The starting design is a helical minibinder of 89 residues, modelled against a rubrerythrin diiron-binding domain-containing protein from Eubacteriales.

Target sequence: METSVPQKLEVYINAELEKAALYRELAKIAPSETARKILLEFANDGQFHLDEFKRIYRSMTGNSYNPEVQPVYLTKPYQDILGKLVLDESGDFRKYEEQYLDTSQNSPLKNAYYRAKTDSNVHALRLLYLLSE

Starting binder sequence: MSDDDERDEEAEAMREDLAEFIENLKKILKSPNPPNDPEKLKFFEQFLKDQYKVVELEAEEFDVDVSEELELIEDVLKEVKKKKKKAKK

A model of the two together, with the target as the first chain:
């Protein structure tokens, strides 16, 4: 039995919230102003994605889904966390792409998946650039 | 706009996104500080595998020929795998 769209949205909202919080904490220890600005941009993109998913969730269910972010503690070196984030963003690109392709044309949900998949792909690419500095 | 027109536009958007990705991939490969550490090469390898899978999914969905683009991704994957083996030593 397949997971419902609202159930998937809960998972995506949780993931984007956690990722945005991680990017904000990582930016505090970024080795350059350029890296800090990039990581904050990614946090803001994640916030945009989860806000769009929350709006759609409310539209579909009549209820709000507002999970609390858990505290983020950086327990690994900066470079290791960036590498993990490459994997996470690349995986998100693939997951959101699959949802995008499965979603009906001309819908707010398809647009939200398009933005999320496109941003996730760009994020993975730019994290690879940061790792190459 | 008909359903066929909408799918043609979506397929064209897919091909444009793919072309942009290939251009950016070439830029990474020409970077003055390319990754040569086994862990960074591992991340790059997984990134390329995920890209390959997405291209396959889109080609299947839109019934388009992406053999040229898949070959480019495969060539880069081969180079990354070679570098990864050398870096492990």

The binder's second helix supplies most of the interface. Its Phe43, Phe44 and Phe47 cover a largely nonpolar patch that includes target Val86, Leu87, Leu125 and Leu128. Midway along, binder Asp50 pairs with target Arg94, Gln51 hydrogen-bonds to target Asn121, and Val54 rests against target Phe93, Arg94 and Glu97. Further on, binder Glu61 and Phe62 meet target Leu101. The first helix adds polar contacts through Glu6 and Glu10, and touches target Leu125 through Asn24 and Ile28.

All structures and effects on binding described here are computed, not measured. Each mutant is made from, and compared with, the best design so far, called the template.

## Asn33Thr/Glu58Lys/Phe62Ile

This mutant underperforms the starting design in silico by a wide margin. In the template, loop residue Asn33 only grazes target Ser132, Glu58 lies against the like-charged target Glu97, and Phe62 contacts target Leu101. A lysine might be expected to relieve the repulsion, but the mutant cannot be placed reliably on the target, and the loss cannot be assigned to any one substitution.

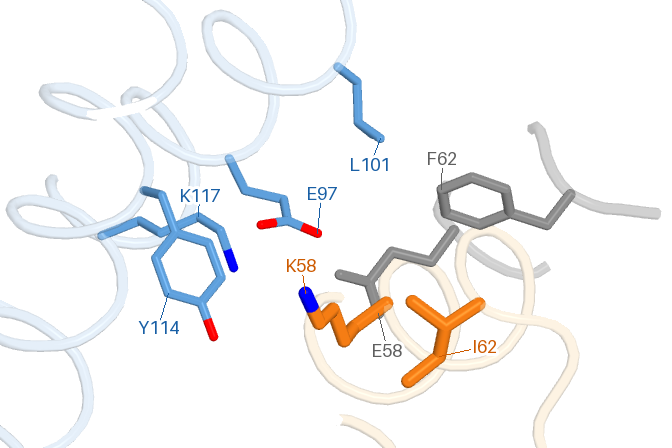
Glu58Lys and Phe62Ile near target Glu97, Leu101, Tyr114 and Lys117, with old side chains in gray, new ones in orange and target residues in blue. The close-ups each come from a single predicted structure, whose polar contacts are dashed; some don't hold up in repeat predictions, and the text doesn't count them.

## Ile28Val

Predicted affinity is essentially unchanged by Ile28Val. Valine is one carbon smaller but keeps the first helix's contact with target Leu125, so the extra bulk of isoleucine appears dispensable. The template retains Ile28.

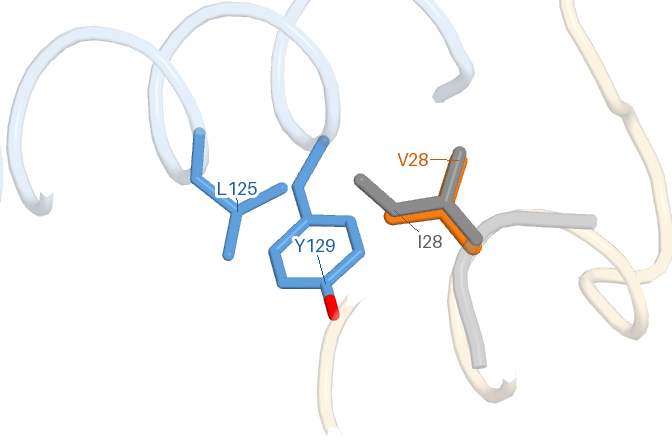
Ile28Val beside target Leu125 and Tyr129.

## Leu57Tyr

Leu57Tyr is predicted to weaken binding. On the second helix, leucine lies against target Glu98, whereas tyrosine finds no consistent partner. Binder Phe21 gains a contact with target Leu125, but this apparently does not compensate, and Leu57 stays.

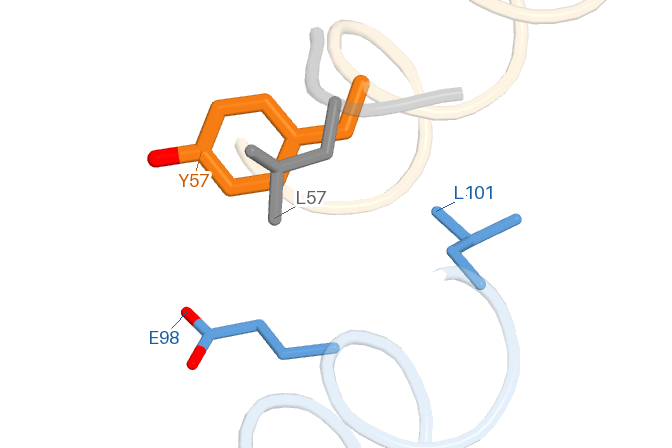
Leu57Tyr with target Glu98 and Leu101.

## Val54Thr

With Val54Thr, predicted affinity decreases. Valine sits centrally, against target Phe93, Arg94 and Glu97, and threonine has nearly the same shape with a hydroxyl in place of a methyl group. No dependable bound arrangement emerges for the mutant, but a plausible reason for the loss is the cost of burying a polar group beside an aromatic ring. Val54 is kept.

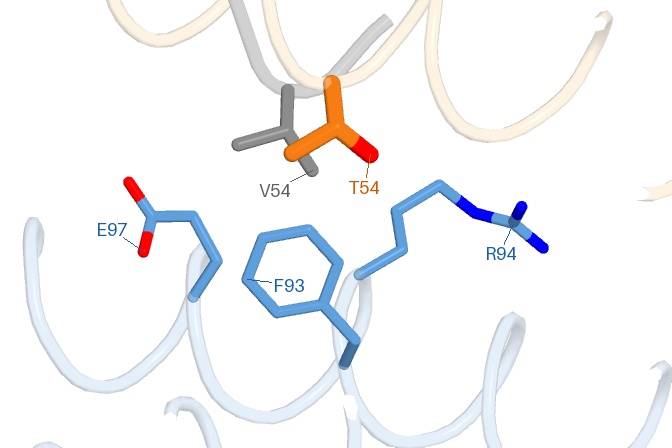
Val54Thr among target Phe93, Arg94 and Glu97.

## Lys53Tyr

The Lys53Tyr mutant outperforms the template in silico. Lysine lies along target Arg94, placing two positive side chains together. Tyrosine preserves that contact without the charge, and also reaches target Glu98, touching it and forming a hydrogen bond. A neutral ring with a polar tip seems well suited to this charged surface, and the mutant becomes the template.

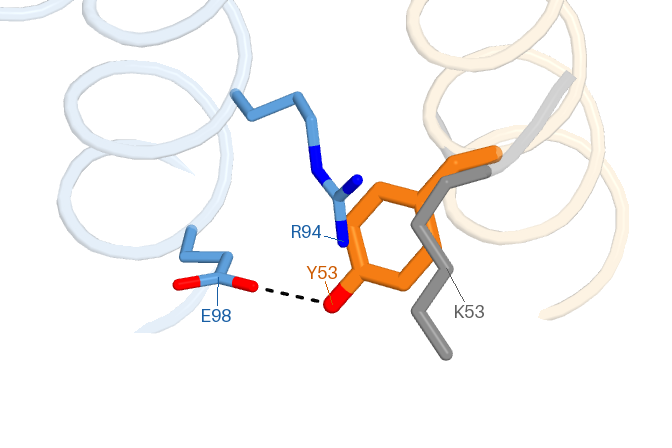
Lys53Tyr with target Arg94 and Glu98.

## Ile28Arg

Ile28Arg leaves predicted binding about where it was. Arginine gives up the contact with target Leu125 without settling on another, and the binder shifts. Binder Arg7 now engages target Asn111 and Tyr114, and Met14 meets target Asn121, while Glu6 loses its hydrogen bond to target Asn106 and Glu10 leaves target Tyr100. These exchanges may roughly cancel, and the substitution is not adopted.

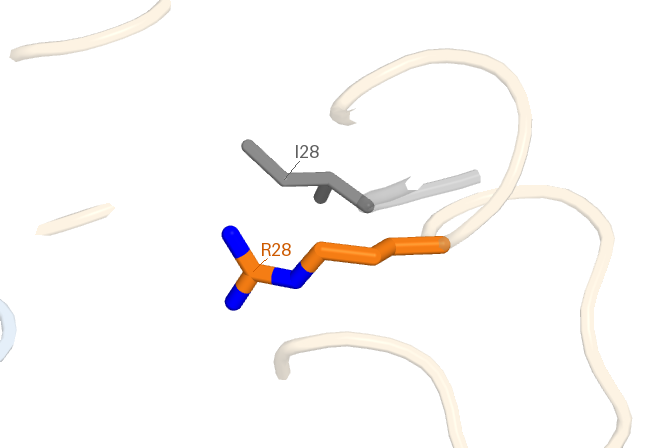
Ile28Arg, with the old binder laid onto the new pose and no target residue near enough to be drawn.

## Glu10Gln

In silico, Glu10Gln performs on a par with the template. Glutamate hydrogen-bonds to target Tyr100 and Gln105 and forms a salt bridge with target Lys110. The neutral amide keeps the bond to Gln105 and still touches Lys110, but loses both Tyr100 and the charge pairing. The salt bridge thus seems to contribute little in this template, which retains Glu10.

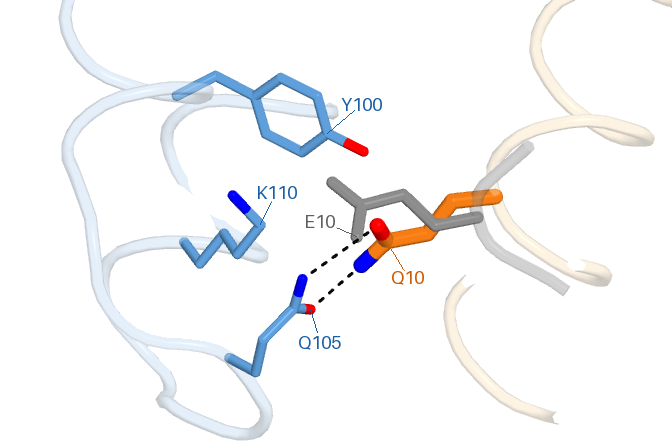
Glu10Gln near target Tyr100, Gln105 and Lys110.

## Asn33Gln

No appreciable change in predicted affinity follows from Asn33Gln. Both amides merely brush target Ser132 from a loop at the edge of the interface. A backbone hydrogen bond appears between binder Asn24 and target Tyr129 without evident benefit, and Asn33 remains.

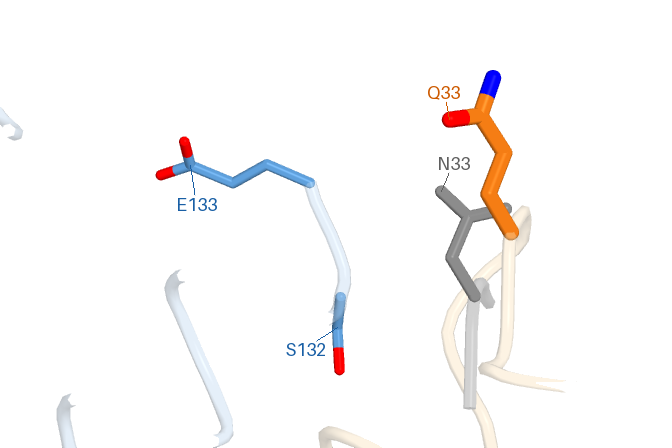
Asn33Gln near target Ser132 and Glu133.

## Asp50Glu

Asp50Glu is predicted to bind about as well as the template. The longer side chain loses the hydrogen bond to target Ser90, but still lies against Ser90 and Arg94 and keeps the salt bridge to the latter. Either acid apparently serves, and Asp50 is retained.

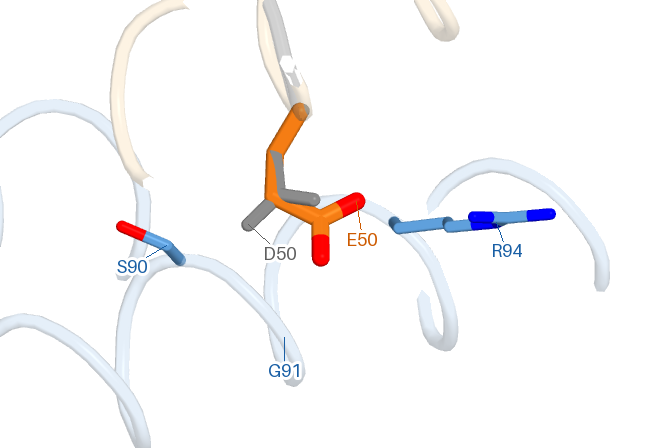
Asp50Glu with target Ser90, Gly91 and Arg94.

## Tyr53Thr

Tyr53Thr underperforms in silico. Threonine still touches target Arg94 but no longer reaches target Glu98. Elsewhere, binder Glu10 and Ile28 lose their packing against target Tyr100 and Leu125, respectively. As lysine also failed to engage Glu98, the result supports the inference that tyrosine's advantage lies in spanning both target residues. Tyr53 stays.

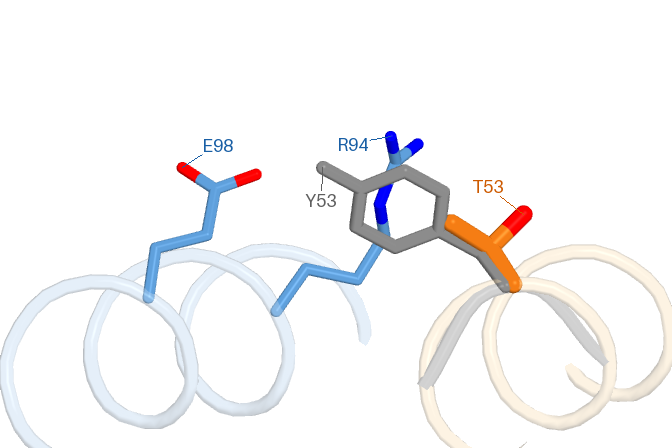
Tyr53Thr beside target Arg94 and Glu98.

## Glu61His

Predicted affinity increases with Glu61His. Both side chains contact target Leu101, but a largely neutral ring is probably a better neighbor for leucine than a carboxylate, and it removes a negative charge from a helix facing target Glu97 and Glu98.

The first helix changes too. Binder Phe21 gains contacts with target Asn121, Val122 and Leu125, while Glu6 loses its bond to target Asn106 and Glu10 loses those to target Gln105 and Lys110. The gain may therefore be partly indirect. His61 joins Tyr53 in the template.

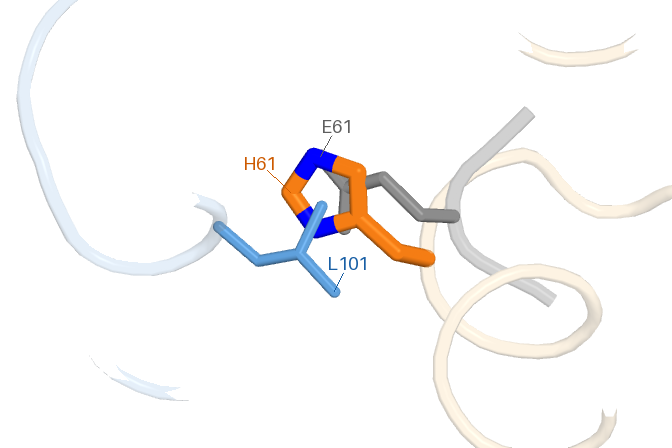
Glu61His against target Leu101.

## Phe44Trp/Leu57Phe/Phe62Ile

This combination is predicted to weaken binding severely. In the template, Phe44 contacts target Leu128, Leu57 contacts target Glu98 and Leu101, and Phe62 also meets Leu101. The mutant has no trustworthy docked structure from which to read new contacts. Phe62Ile is shared with the earlier mutant that fell sharply, which makes it suspect, but the larger side chains at 44 and 57 could equally be responsible. None is carried forward.

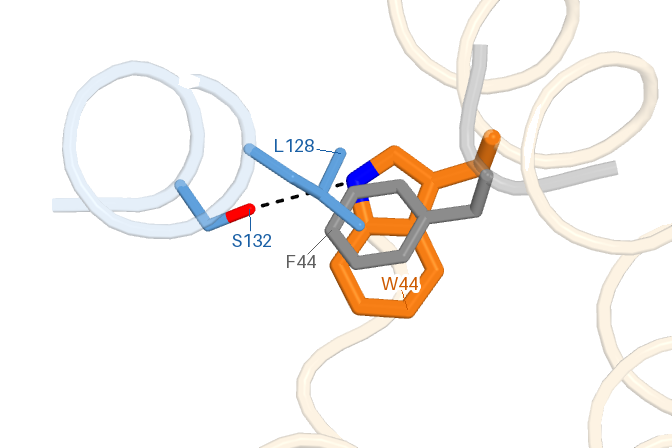
Phe44Trp near target Leu128 and Ser132.

## Leu57Tyr with Tyr53 and His61 present

On this template, Leu57Tyr again lowers predicted affinity. Tyrosine now keeps leucine's contacts with target Glu98 and Leu101 and adds a hydrogen bond to target Asp102, while binder Glu58 gains a contact with Leu101. However, binder Asn24 loses its hydrogen bonds and packing with target Tyr129. The local contacts do not explain the decrease; in both templates, the larger ring may disturb how the binder sits. Leu57 is kept.

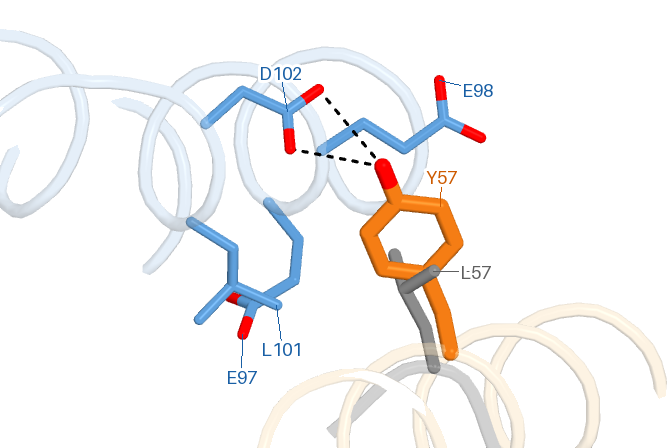
Leu57Tyr among target Glu97, Glu98, Leu101 and Asp102.

## Glu10Gln with Tyr53 and His61 present

Here Glu10Gln underperforms the template in silico. Glutamate's partner is now target Tyr100, which it touches and hydrogen-bonds, and glutamine exchanges this for a bond to target Gln105. Binder Phe21 also loses target Asn121 and Val122, and Asn24 loses a hydrogen bond to target Tyr129. Because leaving Tyr100 was tolerated earlier, the cost may arise from this wider loosening of the first helix. Glu10 remains.

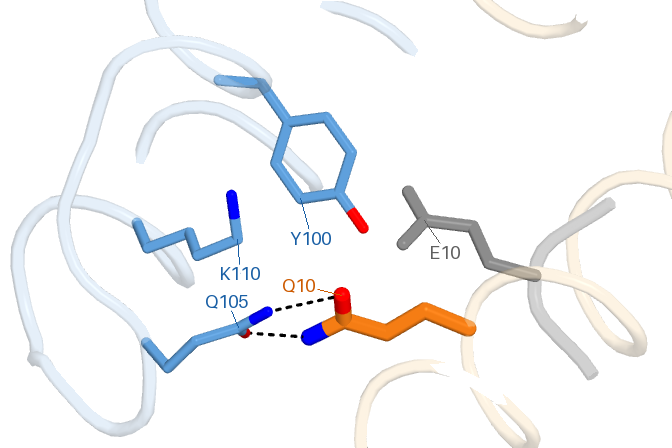
Glu10Gln with target Tyr100, Gln105 and Lys110.

## Glu10Trp/Phe21Ile/Ile28Trp

Together, these substitutions have little net effect on predicted binding. Trp10 has no stable partner in place of target Tyr100, and Ile21 only skims target Asn121 and Leu125, where phenylalanine made fuller contact. Trp28 keeps target Leu128 and Tyr129 and adds Leu125, while binder Asn24 loses its contact with Leu125 and its bonds to Tyr129. The larger ring at 28 may offset the losses, though the effects cannot be separated. The template is unchanged.

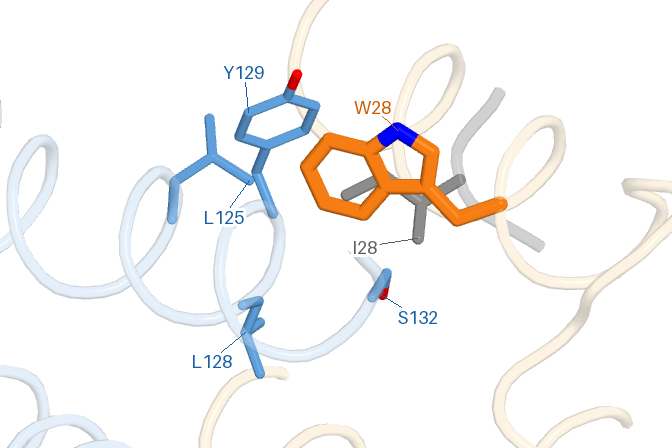
Ile28Trp with target Leu125, Leu128, Tyr129 and Ser132.

## Phe43Leu/Phe44Met/Phe47Val

This mutant is predicted to strengthen binding. Leu43 keeps target Gly83, Val86 and Leu87 but loses Leu131, and Met44 preserves the contact with target Leu128. Val47 also touches Leu128, giving up target Ala124 and Leu125. Elsewhere, binder Phe21 loses target Val122, and Asn24 loses a hydrogen bond to target Tyr129.

These reduced contacts do not account for the gain. Smaller nonpolar side chains may fit the patch with less crowding than a cluster of rings, but no single substitution can be credited. All three are carried forward.

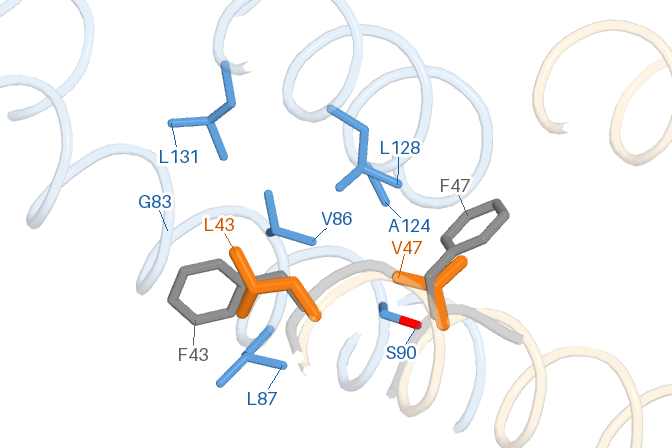
Phe43Leu and Phe47Val against target Gly83, Val86, Leu87, Ser90, Ala124, Leu128 and Leu131.

## What the predictions favor

The best design overall carries Phe43Leu/Phe44Met/Phe47Val/Lys53Tyr/Glu61His. It far outperforms the starting design in silico, and its interface is predicted with confidence.

Final binder sequence: MSDDDERDEEAEAMREDLAEFIENLKKILKSPNPPNDPEKLKLMEQVLKDQYYVVELEAEHFDVDVSEELELIEDVLKEVKKKKKKAKK

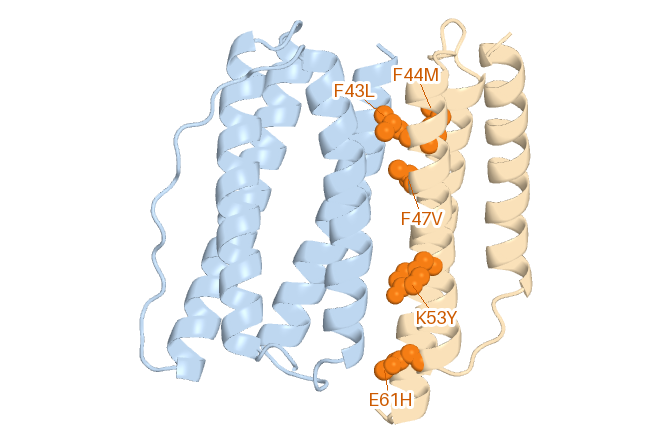
The final complex, with the target in pale blue, the binder in pale orange and side chains that differ from the start as orange spheres.

The predictions favor an interface carried by the binder's second helix. Positions 43, 44 and 47 suit nonpolar side chains, with leucine, methionine and valine preferred as a set to phenylalanines over target Val86, Leu87 and Leu128. Position 50 accepts either acid opposite target Arg94, and tyrosine at 53 spans target Arg94 and Glu98. Valine is favored at 54 against target Phe93, while Leu57, His61 and Phe62 gather around target Leu101. Binder Lys40 and Gln51 hydrogen-bond to the backbone of target Leu131 and to target Asn121, respectively, although neither was varied.

The first helix and the loop are more permissive. Position 28 tolerates quite different side chains and position 33 either amide, while glutamate is the safer choice at 10, facing target Tyr100. The predictions argue against threonine at 53 or 54 and tyrosine at 57, even where that tyrosine adds a hydrogen bond. They also counsel caution over replacing Phe62 with isoleucine, a substitution seen only in combinations with much weaker predicted binding.